# Binder design against a CdiI immunity protein domain

The target was a CdiI immunity protein domain-containing protein from Micromonosporaceae.

Target sequence: MTTPDFVERFRQASAAATGRRAYLPGEMLSRWEQVVDFVVEGYDDCLDEYFFDLGVRGSLDAVLRDPELQQYPELTWVREKLAEIDDRFRACLRDEPIPRLLDYPWWESHPPRYAGPQLAADYLTTYGVTVEIREN

Starting minibinder sequence: DKREKYDRGRAARRVARPYAEEFQRRLRDIRARSGSMSPGEFQRLVSRAKEEFRRQASPAFEAFGVDDDSLDEFIFFLASR

Predicted structure:
């Protein structure tokens, strides 16, 4: 499936993007998918923790732009899988971004359509945005 | 298993949060003054701020069994905000 060279270069790119932690391609995608799964269920933690969890998506974005990786056909597979996970996440987001967050990536600038009580409260106090509470 | 590891990371970060807030205030101050310092001085101050936060947060990460790579990832995230 993937060559040893691609996997090692991916690990190097991810370590640079995260400041130290190297990821295998499937591992990094799985980390993002896990965050998305929590959002689908109704994310239940504070806004700071939410943005930290979204951070892996920013790291993936940086890895996918790494010049050293562009030569590997395996990168297409990663992009395709990421697109599938992103579609699930977009379905959980409101269409309109928060004006104060327009300089941020789309995964951060758009509040979720629903969340657990902690995140919903933080959106209200921080941005004045009402997020529907879904308790699971 | 994956959920347990995730929960330990969250617990460690929660305990470290007051230090993280101070670290970010310190970084904002350094950046606000960056126009009056050399690139080398800027890098030295940022590095010292990171080292101090690492020293303050490391016990919490250790106590919850969260590895150093995860702490480094958190430091990098905080510095990029």

Every structure and effect described here came from computational prediction, and none was measured.

## Trial 1: R10Q + F76Y + R81D

The starting design served as the first baseline. Its R10, in helix 1, formed a salt bridge with target D45, and F76, in helix 3, lay against target A17, T18 and G19. The terminal R81 touched target F51 and paired with target E108.

The computed verdict on R10Q + F76Y + R81D was a large loss. The variant could not be placed reliably on the target. Removing two positive charges opposite acidic residues may have contributed, but no single change could be blamed.

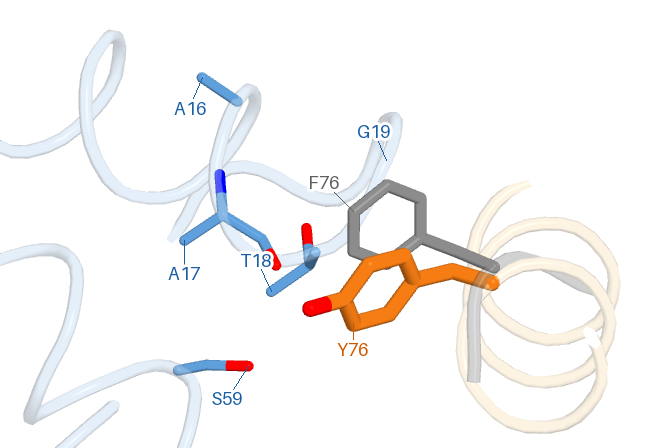
F76Y near target A17, T18 and G19, laid onto the baseline's pose, with the old side chain gray, the new one orange and target residues blue. Here and below, any dashes link polar atoms that lie close in one sampled model; the text follows the consensus of the predictions, so the two can differ.

## Trial 2: E73D

Binder E73, in helix 3, formed salt bridges with target R21 and R31, hydrogen-bonded to Y23 and rested on T18. With E73D in place, predicted binding was far weaker than for the baseline, and no dependable pose emerged. Aspartate keeps the charge but is one methylene shorter, which suggested that the carboxylate needed glutamate's reach to meet its partners.

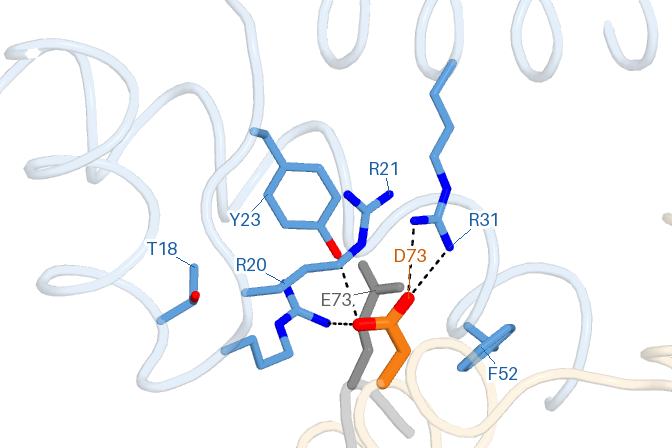
E73D among target T18, R21, Y23 and R31.

## Trial 3: F76M

The ring of binder F76 covered target A17, T18 and G19, where a helix gives way to a loop. The F76M variant showed poorer predicted binding. Methionine touched only T18, and binder E73 lost its own packing against that residue. A flexible chain probably covered this patch of small residues less well than a flat ring.

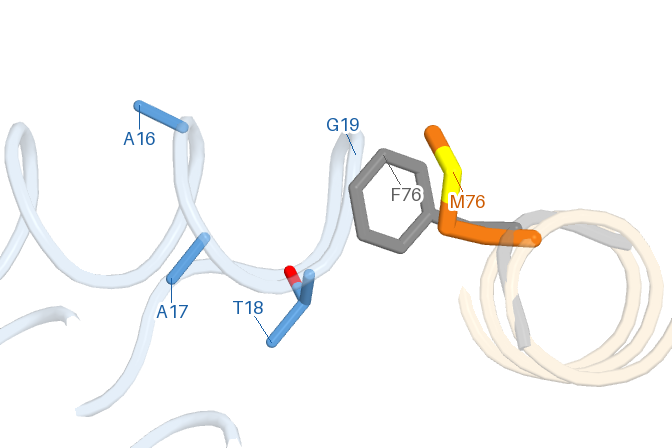
F76M beside target A17, T18 and G19.

## Trial 4: D72L

Binder D72, in helix 3, leaned on target R20 and formed a salt bridge with it. D72L was predicted to bring a loss. Leucine still touched the arginine, but it is uncharged, and the missing ion pair was the likely cost.

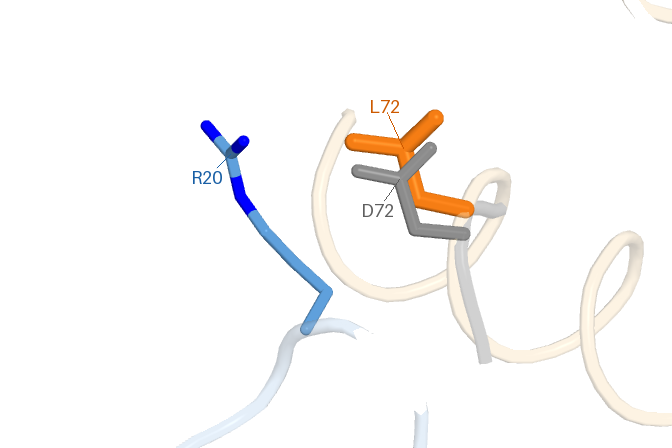
D72L next to target R20.

## Trial 5: R14H

Binder R14, in helix 1, formed a salt bridge with D45 in an acidic loop of the target. With R14H in place, modelled binding was stronger than for the baseline.

Histidine hydrogen-bonded to D45 and packed against target E49, and binder R13 also gained packing on E49. Since binder R10 already paired with D45, a compact polar ring may have been more useful here than a second arginine. R14H was carried into the new baseline.

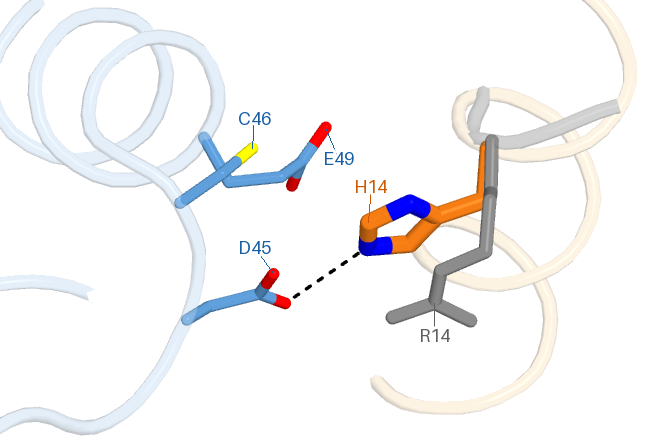
R14H with target D45, C46 and E49.

## Trial 6: R17G

Binder R17, in helix 1, only grazed target D48. The R17G variant showed much poorer predicted binding. Glycine made no lasting contact, yet losing so faint an interaction hardly explained the drop. Glycine may have destabilized the helix, or the arginine's charge may have helped at a distance near this acidic surface.

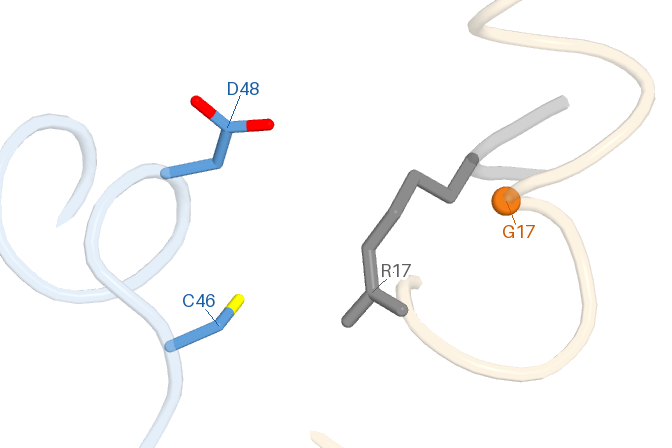
R17G near target C46 and D48.

## Trial 7: E73D + F76I + F77L

All three positions lay in binder helix 3. E73 engaged target T18, R21, Y23 and R31, F76 covered A17 to G19, and F77 sat against the target's F51 and F52.

For E73D + F76I + F77L, the prediction was a large loss, with no trustworthy placement. E73D alone had been similarly damaging on the earlier baseline, so the cost of removing the two aromatic rings remained unknown.

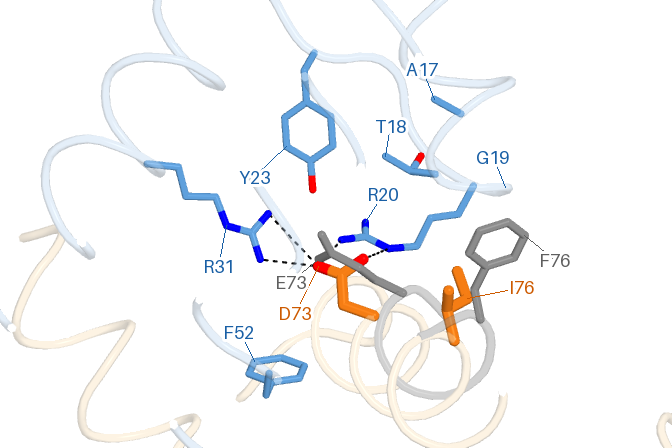
E73D and F76I with target A17, T18, G19, Y23 and R31.

## Trial 8: E21V + D72I + F74L

Binder E21, in helix 1, lay near the like charge of target D48. In helix 3, D72 paired with target R20 and F74 touched target F52. With E21V + D72I + F74L in place, expected binding was about the same as for the baseline, which was retained.

V21 had no persistent contact, I72 packed against R20 without a salt bridge, and L74 still reached F52. Binder R10 gained packing on target E49, while binder E73 lost its links to target Y23 and R31. Relief of the repulsion at D48 may have offset the lost polar contacts.

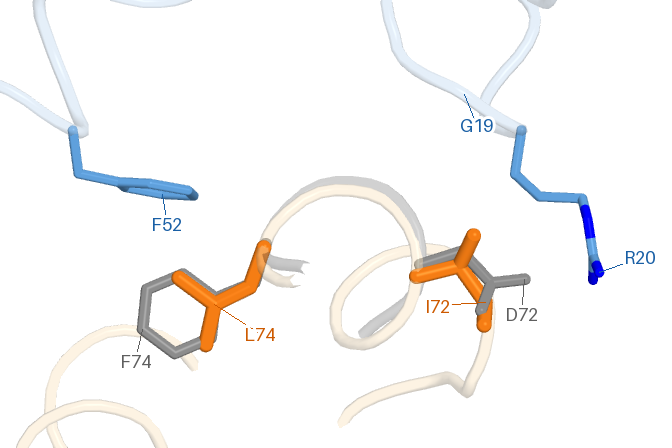
D72I and F74L with target R20 and F52.

## Trial 9: K5R + R13Y + E73S

In helix 1, binder K5 sat near the positive target R21, while R13 formed a salt bridge with target E49 and packed against E49 and F52. Binder E73 held its polar network around target R21.

The K5R + R13Y + E73S variant showed far poorer predicted binding and had no reliable pose. Arginine preserved the charge repulsion at position 5, while tyrosine and serine removed charges that complemented the target. Either removal might have been responsible.

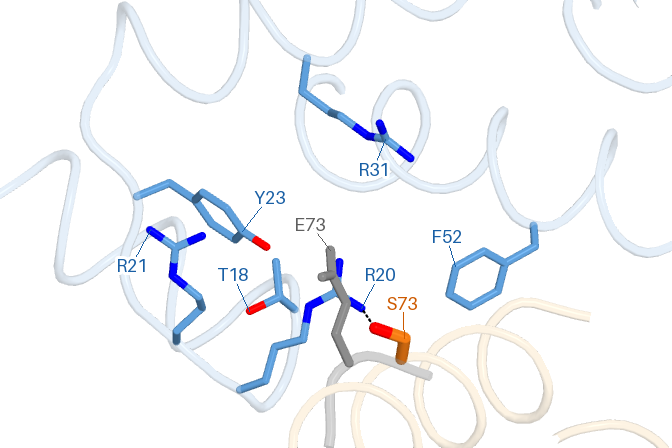
E73S among target T18, R21, Y23 and R31.

## Trial 10: R10N + D68W + D69N

Binder R10 paired with target D45. In helix 3, D68 brushed target R20, while D69 lay against R20 and R21 and formed a salt bridge with R20. R10N + D68W + D69N was computed to be a large loss.

N10 hydrogen-bonded to target D45 and E49, W68 found no stable partner, and N69 only skimmed the two arginines. Binder K5 no longer lay near target R21, but that did not rescue the variant. Neutral amides were probably weak substitutes for the two salt bridges, although the tryptophan could also have contributed.

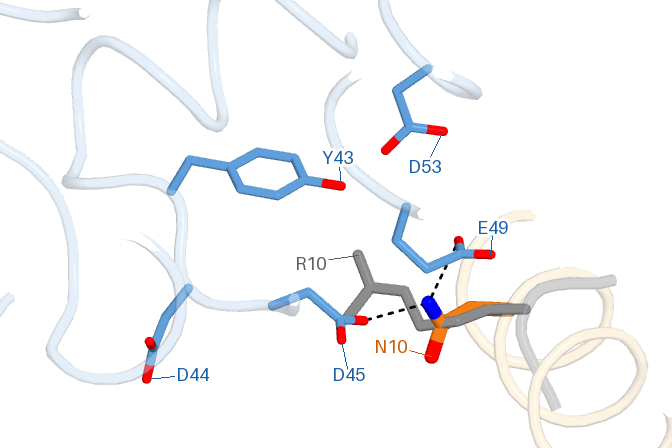
R10N near target D44, D45 and E49.

## Trial 11: Y6F + R17E + E73P

Binder Y6, in helix 1, packed against target F38 and D53 and hydrogen-bonded to D53. Binder R17 lightly touched target D48, and E73 bridged target R21 and R31.

With Y6F + R17E + E73P in place, predicted binding fell far below the baseline's, and the pose became uncertain. Each change offered a possible cause: phenylalanine lacked the hydroxyl, glutamate brought negative charge toward D48, and proline both removed a carboxylate and risked kinking helix 3.

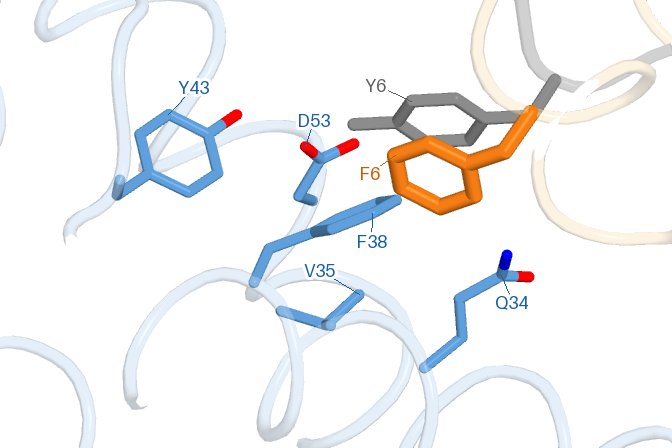
Y6F with target Q34, F38, Y43 and D53.

## Trial 12: R13T

Binder R13 lay along E49 and F52 on a target helix and formed a salt bridge with E49. The R13T variant showed much poorer modelled binding, with no well-defined pose. Arginine appeared to do two jobs, packing with its long chain and pairing with its charged tip. Short, neutral threonine was ill suited to both, and its branching is also less favorable in a helix.

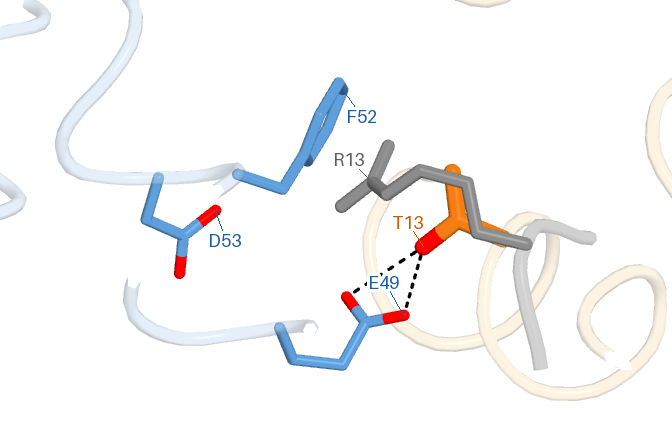
R13T facing target E49, F52 and D53.

## Trial 13: D72W

Binder D72 still packed against target R20 and paired with its charge. The predicted effect of D72W was a large loss, and no credible placement was found. Tryptophan can stack on arginine, but here it removed the salt bridge and added considerable bulk. Leucine had cost less, and isoleucine had been tolerated in combination, so size probably mattered as well as charge.

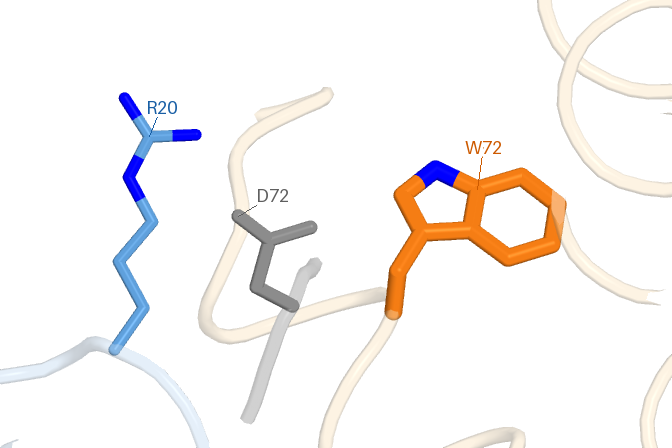
D72W beside target R20, laid onto the baseline's pose.

## Trial 14: S70Q + F74Y + F77W

In binder helix 3, S70 hydrogen-bonded to target R21, F74 touched target F52, and F77 touched both F51 and F52. With S70Q + F74Y + F77W in place, computed binding roughly matched that of the baseline, so the changes were not kept.

Y74 and W77 preserved the aromatic packing. Q70 made only glancing contact with R21, and binder D69 lost its packing on target R20. The phenylalanine pair seemed to accept larger rings, though small gains and losses may have cancelled.

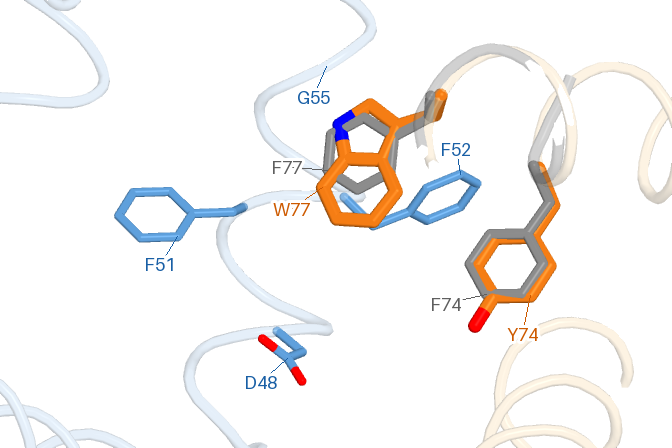
F74Y and F77W with target F51, F52 and G55.

## Trial 15: K5F + R13K + F76Y

Binder K5 lay near the like charge of target R21, R13 engaged target E49 and F52, and F76 covered target A17 to G19. The K5F + R13K + F76Y variant showed far poorer predicted binding and could not be positioned with confidence.

Lysine kept the charge at position 13 but lacked arginine's flat guanidinium group, and tyrosine added a hydroxyl that may have crowded the target backbone. F76Y had also accompanied a large predicted loss in trial 1, but it was never tested alone.

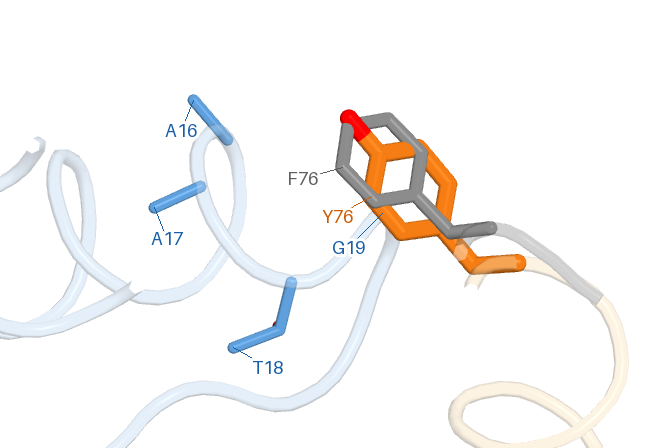
F76Y over target A16, A17, T18 and G19.

## Trial 16: D69E + F76H + F77W

Binder D69 touched target R20 and R21 and formed a salt bridge with R20. F76 lay over target A17 to G19, and F77 met target F51 and F52. The computed verdict on D69E + F76H + F77W was a gain, and the variant became the baseline.

H76 kept a ring against T18 and G19 and added a hydrogen bond to the backbone of A17. W77 retained both phenylalanine contacts, E69 packed against R20 without the salt bridge, and binder R10 gained packing on target E49. The backbone hydrogen bond was a plausible source of the gain, but none of the three changes was isolated.

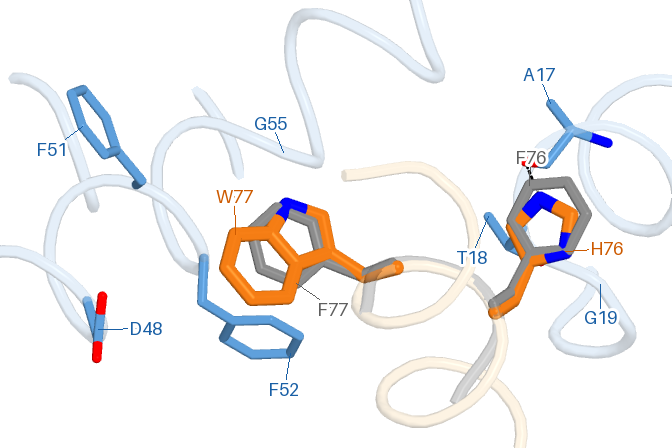
F76H and F77W with target A17, T18, G19, F51 and F52.

## The final design

The best design carried R14H + D69E + F76H + F77W. It was predicted to bind far better than the starting design, with a confidently modelled interface.

Final sequence: DKREKYDRGRAARHVARPYAEEFQRRLRDIRARSGSMSPGEFQRLVSRAKEEFRRQASPAFEAFGVDDESLDEFIHWLASR

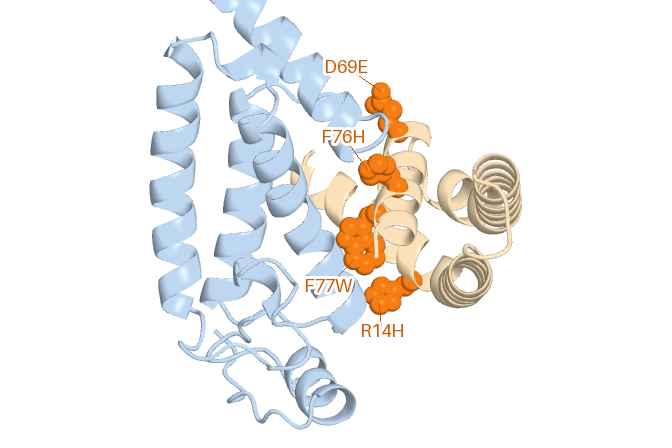
The final complex, with the target pale blue, the binder pale orange and the side chains that differ from the start as orange spheres.

## What the target wanted from a binder

Opposite the target's acidic D45, D48 and E49, the predictions favored arginine at binder positions 13 and 17 and histidine at 14. In the final model, R17 paired with both D48 and E49. R10 also belonged to this set, while Y6 met target F38 and D53 and R81 paired with target E108, though those three were changed only in combinations.

Opposite target R20 and R21, the predictions favored acidic side chains on helix 3: aspartate at 72 and, above all, the longer glutamate at 73. Position 76 suited a flat ring over target A17 to G19, with histidine able to bond to the backbone. Hydrophobic side chains at 74 and 77 covered target F51 and F52, with some latitude in size.

The changes to avoid, by these predictions, were shortening E73 or R13, placing glycine at 17, putting leucine or especially tryptophan at 72, and exchanging the ring at 76 for flexible methionine.